# Redesigning a nanobody against an NTF2 family protein

Our target is a nuclear transport factor 2 family protein from Actinomycetes, or possibly one domain of it: MTSQITDRMTTLIDESDIIRLLTRYAWCVDDKRWDDWAACFTDDTVITMPFASRSGREGLADWGRTALEPFDSTHHMSTNFEIVIDGDQAAARSKFQAVHVHVAARTDQHFIESGTYRWEFARTPDGTWLISSCTISVSWTAGKDETGLAGG

Our starting binder is this nanobody, numbered sequentially along the chain: QVQLAESGGGLVQAGGSLRLSCAASGRTSGITSMGWFRQAPGKERDFVAGIYIRSGSIYYADSVKGRFTITRDNYKNTLYLQMDSLKPEDTAVYYCKGLNEEANSFHIEQVWGQGTLVTVSS

Every structure and outcome here comes from computation, and none has been measured at the bench.

## Trial 1: S105G

We begin in the binder's CDR3, where the Ser105 backbone hydrogen-bonds to target Arg118. Against the starting design, our first reference, the predicted verdict on S105G is that it destabilizes binding.

Glycine keeps that bond and adds one to target Arg93, but binder Glu101 loses target Thr116. A more flexible loop may be responsible.

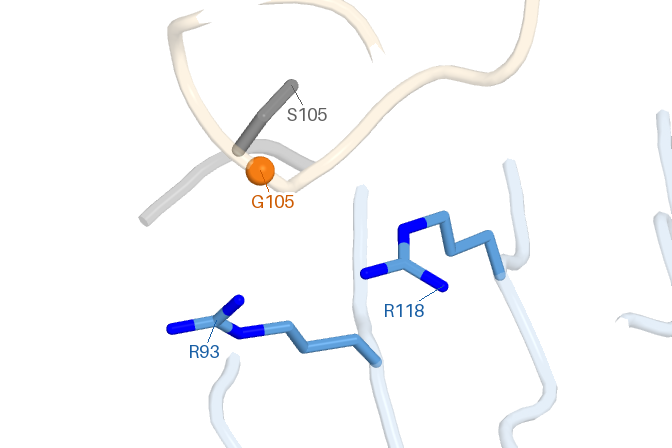
S105G beside target Arg93 and Arg118, with the old side chain gray, the new orange and target residues blue. Throughout, dashed lines are the polar contacts of just the one model drawn; some don't hold up in repeat predictions, and the text doesn't count them.

## Trial 2: E101Q and I108W

Still in CDR3, Glu101 hydrogen-bonds to target Thr116 and Ser137 and forms a salt bridge with Arg118, while binder Ile108 lies against target Arg118, Thr135 and Ser137. The thing to know about E101Q with I108W is that it greatly weakens the predicted interaction.

Neither new residue can be placed reliably. Lost charge or added bulk could each be to blame.

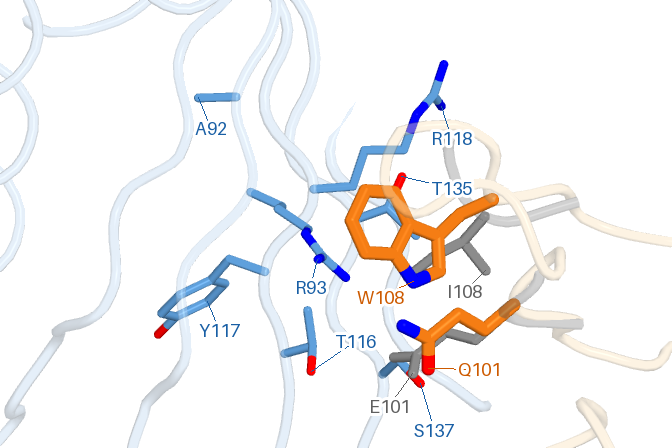
E101Q and I108W near target Thr116, Arg118, Thr135 and Ser137.

## Trial 3: N104L

Asn104, also in CDR3, only grazes target Arg93. If N104L were made, we would expect binding to be compromised.

Leucine finds no lasting partner, so the contacts explain little. Perhaps it leaves a greasy side chain exposed to water.

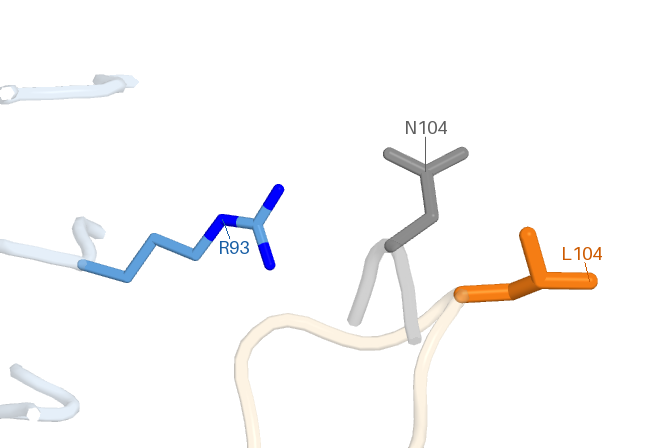
N104L beside target Arg93.

## Trial 4: Y52L, R54K and S55F

Now to CDR2. Tyr52 rests on target Pro50, Phe51, Val138 and Thr141; binder Arg54 brushes target Ser139, and binder Ser55 meets target Trp140. As far as predicted binding goes, these three substitutions together are detrimental.

Lys54 settles against target Ser139 and Phe55 against target Trp140, but Leu52 misses target Thr141, and binder Glu101 loses target Thr116. Those losses may matter, though we cannot single out a substitution.

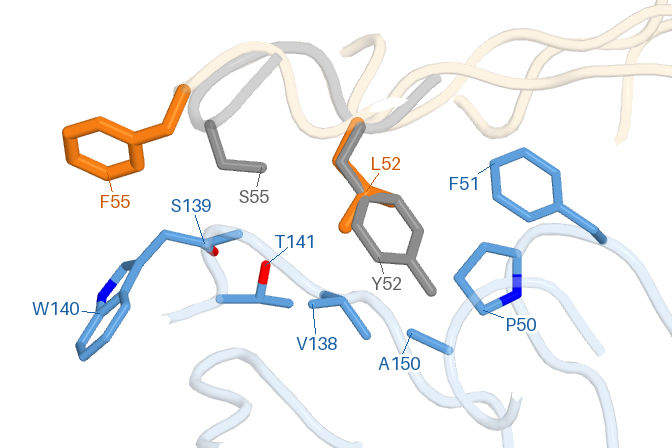
Y52L and S55F among target Pro50, Phe51, Val138, Trp140 and Thr141.

## Trial 5: Y52F and I53V

Here Tyr52, on that same patch, sheds its hydroxyl, and its neighbor Ile53, which has no stable target contact, shortens. Introduced into the binder, Y52F and I53V give a predicted affinity that is roughly conserved.

Phe52 keeps all of tyrosine's partners and adds target Ala150, suggesting the hydroxyl is dispensable. The starting design remains our reference.

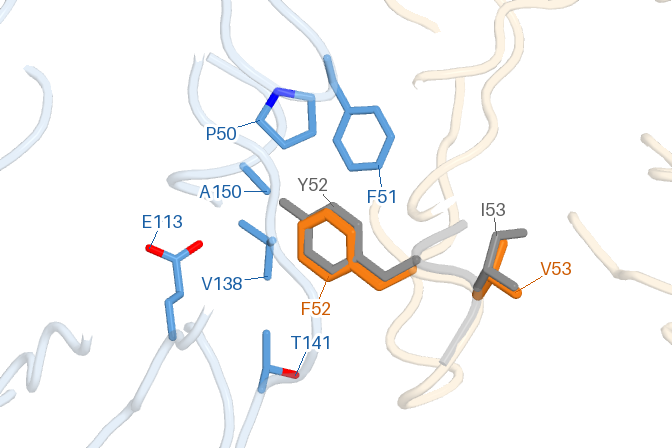
Y52F and I53V near target Pro50, Phe51, Val138, Thr141 and Ala150.

## Trial 6: S55G and L99M

In CDR2, Ser55 leans on target Trp140; in CDR3, Leu99 leans on target Pro50. Against the target, the S55G and L99M form is predicted to perform better than the reference, and it takes over that role.

Met99 stays on target Pro50. Gly55 only skims target Thr141, but binder Arg54 now meets target Trp140 and makes a backbone-to-backbone hydrogen bond with Thr141. Glycine may let the loop settle against this strand, although methionine could contribute too. Meanwhile, binder Glu101 loses its salt bridge, and binder Gln110 its packing against target Thr48.

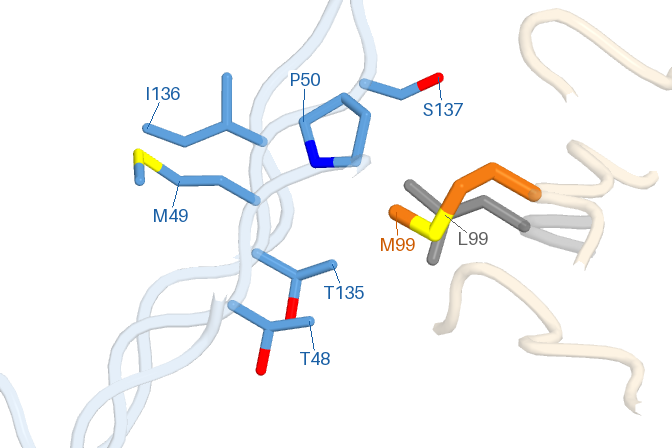
L99M near target Met49, Pro50, Ile136 and Ser137.

## Trial 7: Y52I

In this reference, binder Tyr52 covers target Pro50, Phe51, Val138, Thr141 and Ala150. The change is Y52I, and the computed verdict is stabilizing for binding, so we carry it forward.

Isoleucine keeps all those partners except Ala150, and binder Met99 gains target Ser137. A compact, branched side chain seems to fit this largely hydrophobic patch better than the ring.

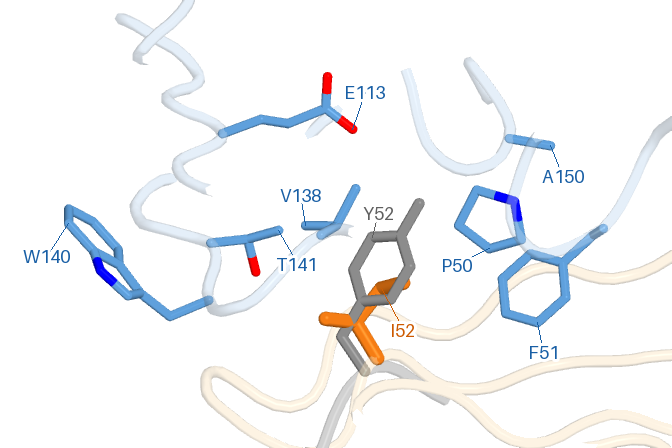
Y52I among target Pro50, Phe51, Val138 and Thr141.

## Trial 8: G55S, E101D and H107F

Binder Gly55 skims target Thr141. In CDR3, Glu101 hydrogen-bonds to target Thr116 and Ser137, and His107 lightly touches target Arg118 and Glu120. The thing to know about this trio is that it leaves the predicted interaction essentially alone, so the reference stands.

Asp101 keeps both bonds and forms a salt bridge with target Arg118, which binder Phe107 merely brushes. Ser55 engages target Trp140 and Thr141, but binder Arg54 lets go of both. Gains and losses may cancel.

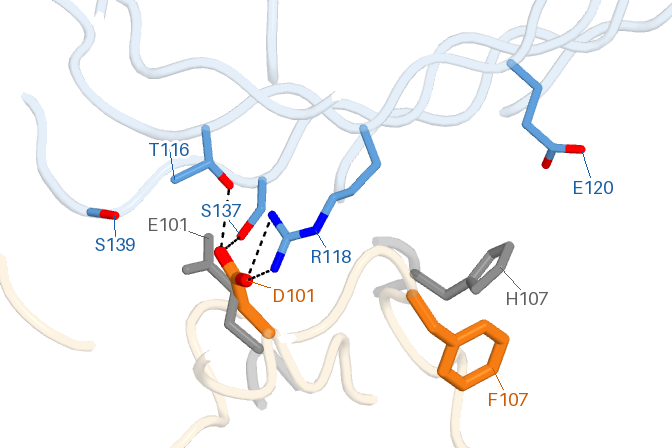
E101D and H107F near target Thr116, Arg118, Glu120 and Ser137.

## Trial 9: M99Y and Q110L

In CDR3, Met99 nestles against target Met49, Pro50, Ile136 and Ser137, while Gln110 just reaches target Thr48 and Thr135. If M99Y and Q110L were made, binding would be expected to suffer.

Tyr99 keeps methionine's partners and hydrogen-bonds to the target Ile136 backbone, and binder Glu101 regains its salt bridge. But Leu110 finds no consistent partner, binder Lys97 loses its bond to the target Pro50 backbone, and binder Ile108 loses target Ser137. Perhaps the rigid ring displaces its neighbors.

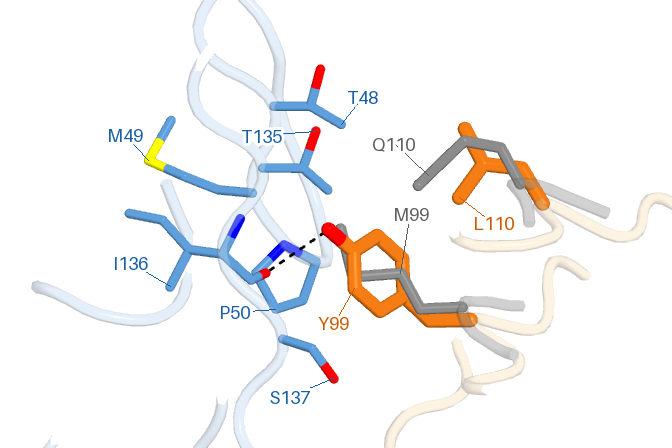
M99Y and Q110L near target Thr48, Pro50, Ile136 and Ser137.

## Trial 10: S57T, E101D and Q110E

Ser57 in CDR2 hydrogen-bonds to target Thr141. In CDR3, Glu101 bonds to target Thr116 and Ser137, and Gln110 grazes target Thr48 and Thr135. As far as modelled binding goes, this combination is beneficial, and all three substitutions enter the reference.

Thr57 keeps its bond and, with an extra methyl group, reaches target Phe111. Asp101 keeps its bonds and pairs with target Arg118, which also bonds to the binder's Glu102 backbone. Glu110 hardly touches target Thr48. The added packing and charge pairing plausibly help, but neither is isolated here.

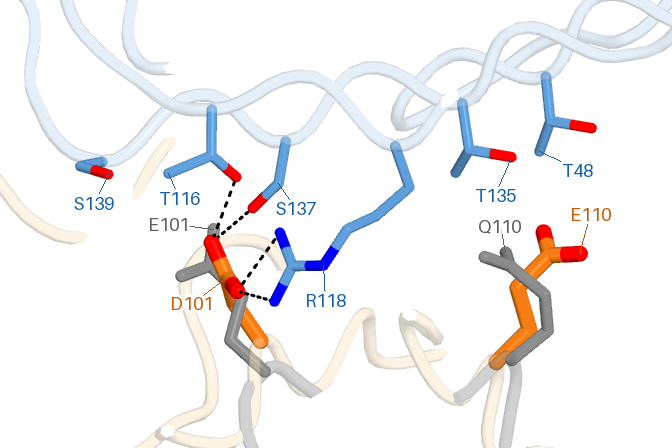
E101D and Q110E near target Thr48, Thr116, Arg118 and Ser137.

## Trial 11: T32Y and T57L

Thr32 in CDR1 hydrogen-bonds to target Ser137 and touches Ser139; binder Thr57 bonds to target Thr141 and touches Phe111. Introduced together, T32Y and T57L give a predicted affinity that is severely compromised.

Tyr32 spreads over target Pro50, Ser137 and Val138, and Leu57 extends to target Asp145, but both hydrogen bonds vanish, as does the one from binder Lys97. Extra bulk appears a poor replacement for small, well-placed hydroxyls.

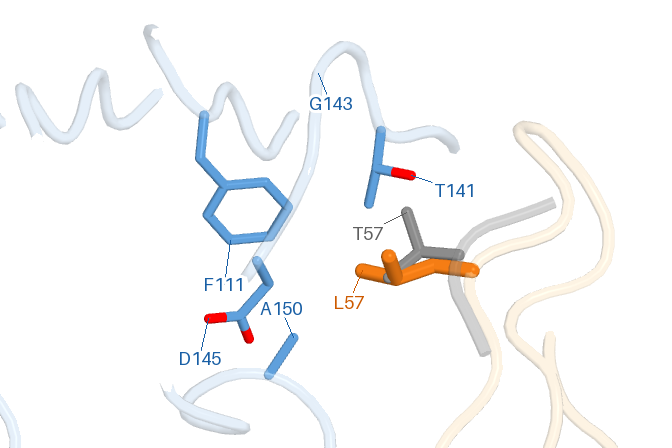
T57L near target Phe111, Thr141 and Asp145.

## Trial 12: R54I

Arg54 in CDR2 rests on target Trp140 and pairs its backbone with that of Thr141. Against the target, the R54I form is predicted to perform on a par with the reference, which we keep.

Isoleucine preserves both interactions, so the positive charge seems unnecessary.

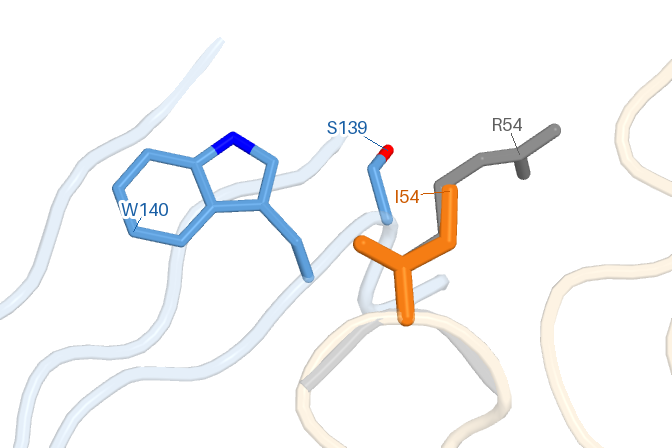
R54I beside target Ser139 and Trp140.

## Trial 13: R54I and G55S

Now take R54I again, beside target Trp140, and add G55S, at the glycine that skims target Thr141. The predicted verdict on this variant is destabilizing for binding.

Ser55 meets target Trp140 and bonds to the Thr141 backbone, but Ile54 loses its backbone bond, and binder Thr32, Ile52 and Thr57 each lose some packing. Since R54I alone is neutral, serine is implicated in this setting. As in trial 8, it seems to pull position 54 off the strand.

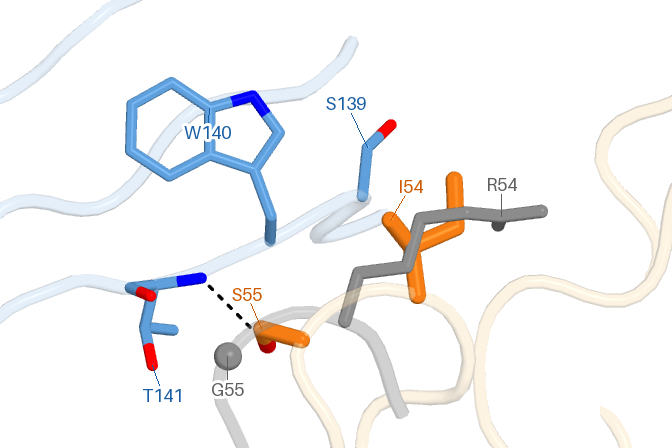
R54I and G55S beside target Ser139, Trp140 and Thr141.

## Trial 14: S33N, G50R and S105N

Ser33 in CDR1 sits against target Phe51, which Gly50 in CDR2 just brushes; the binder's Ser105 backbone bonds to target Arg118. The thing to know about these substitutions is that together they sharply weaken the predicted interaction.

Asn105 keeps its bond, Asn33 shifts to target Pro50 and Val138, and Arg50 covers target Pro50 and Phe51. Binder Ile52 loses that pair, and binder Tyr59 loses target Phe51. Arginine probably crowds this hydrophobic site, though it is not tested alone.

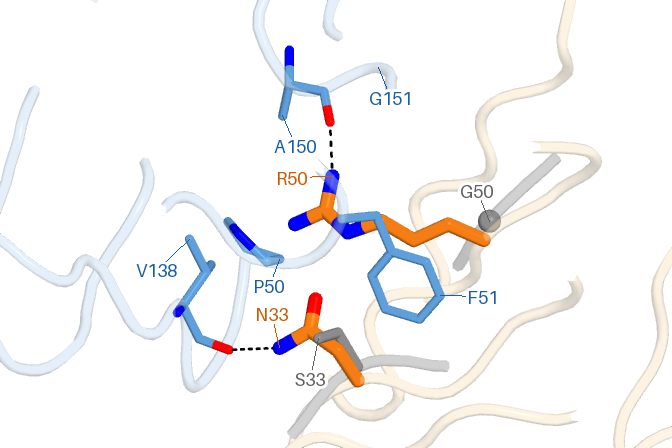
S33N and G50R near target Pro50, Phe51 and Val138.

## Trial 15: G50A and I108A

Binder Gly50 borders target Phe51, and binder Ile108 spans target Arg118, Thr135 and Ser137. If G50A and I108A were made, we would expect binding to be badly compromised.

Ala108 retains only target Arg118, and Ala50 grazes target Pro50. Binder Ser33 and Ile52 lose target Phe51, and binder Thr32 loses its hydrogen bond. Despite new bonds elsewhere, we may be seeing crowding at one site and a gap at the other.

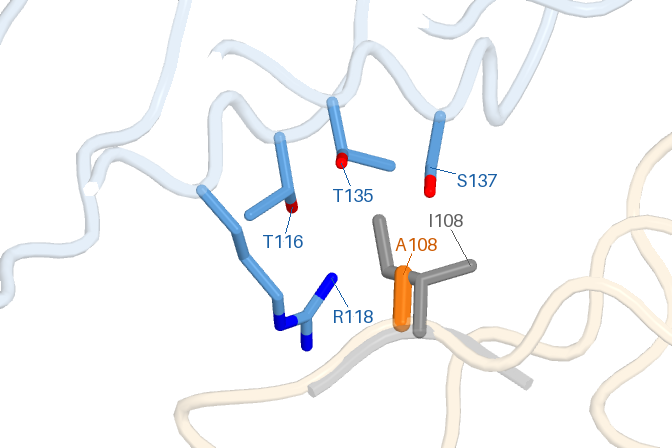
I108A near target Arg118, Thr135 and Ser137.

## Trial 16: T57A, Y59L and I108M

In CDR2, Thr57 holds target Phe111 and Thr141, while Tyr59 lies against target Phe51, Leu149 and Ala150 and hydrogen-bonds to Asp145. Binder Ile108 spans target Arg118, Thr135 and Ser137. As far as predicted binding goes, this set is detrimental.

Met108 keeps isoleucine's partners. Ala57 only rests on target Thr141, without a hydrogen bond, and Leu59 touches only target Gly148. The CDR2 losses are the likelier cause.

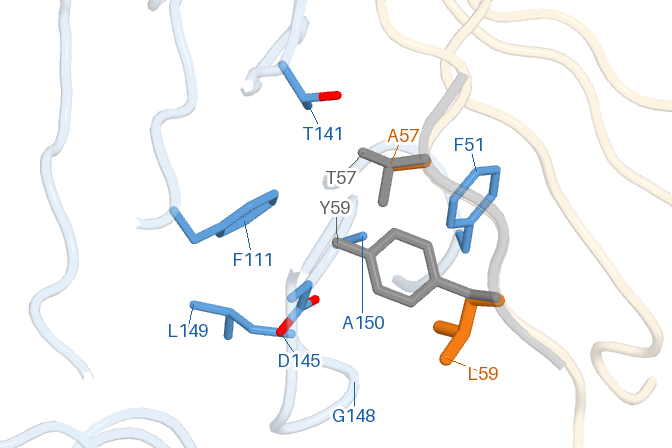
T57A and Y59L near target Phe51, Phe111, Thr141, Asp145 and Gly148.

## What this target wants

The best design is the reference from trial 10, carrying Y52I, S55G, S57T, L99M, E101D and Q110E. It is predicted to bind far better than the start, with a confidently modelled interface.

Here is its sequence: QVQLAESGGGLVQAGGSLRLSCAASGRTSGITSMGWFRQAPGKERDFVAGIIIRGGTIYYADSVKGRFTITRDNYKNTLYLQMDSLKPEDTAVYYCKGMNDEANSFHIEEVWGQGTLVTVSS

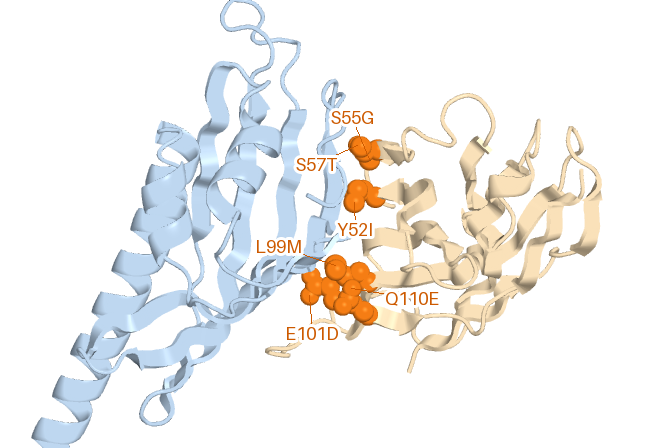
The final complex, with the target pale blue, the binder pale orange and side chains that differ from the start as orange spheres.

The predictions favor a close, largely hydrophobic fit around target Pro50 and Phe51, supplied by binder Ser33, Phe37, Phe47, Ile52, Tyr59 and Met99. Along the target strand from Ser137 to Thr141, they favor small hydroxyl-bearing residues at binder positions 32 and 57, and glycine at 55 beside a backbone bond from 54, where arginine or isoleucine serves.

Near target Arg118, they favor an acidic residue at binder position 101 and a medium-sized hydrophobic one at 108. Binder Phe106, never varied, covers the patch around target Val84 and Ala92.

They argue against enlarging binder Gly50 or Thr32, putting very large or very small residues at 108, and stripping the hydroxyls from 57 and 59, though these warnings come from combined substitutions. Glycine at 105 and leucine at 104 each weaken predicted binding on their own.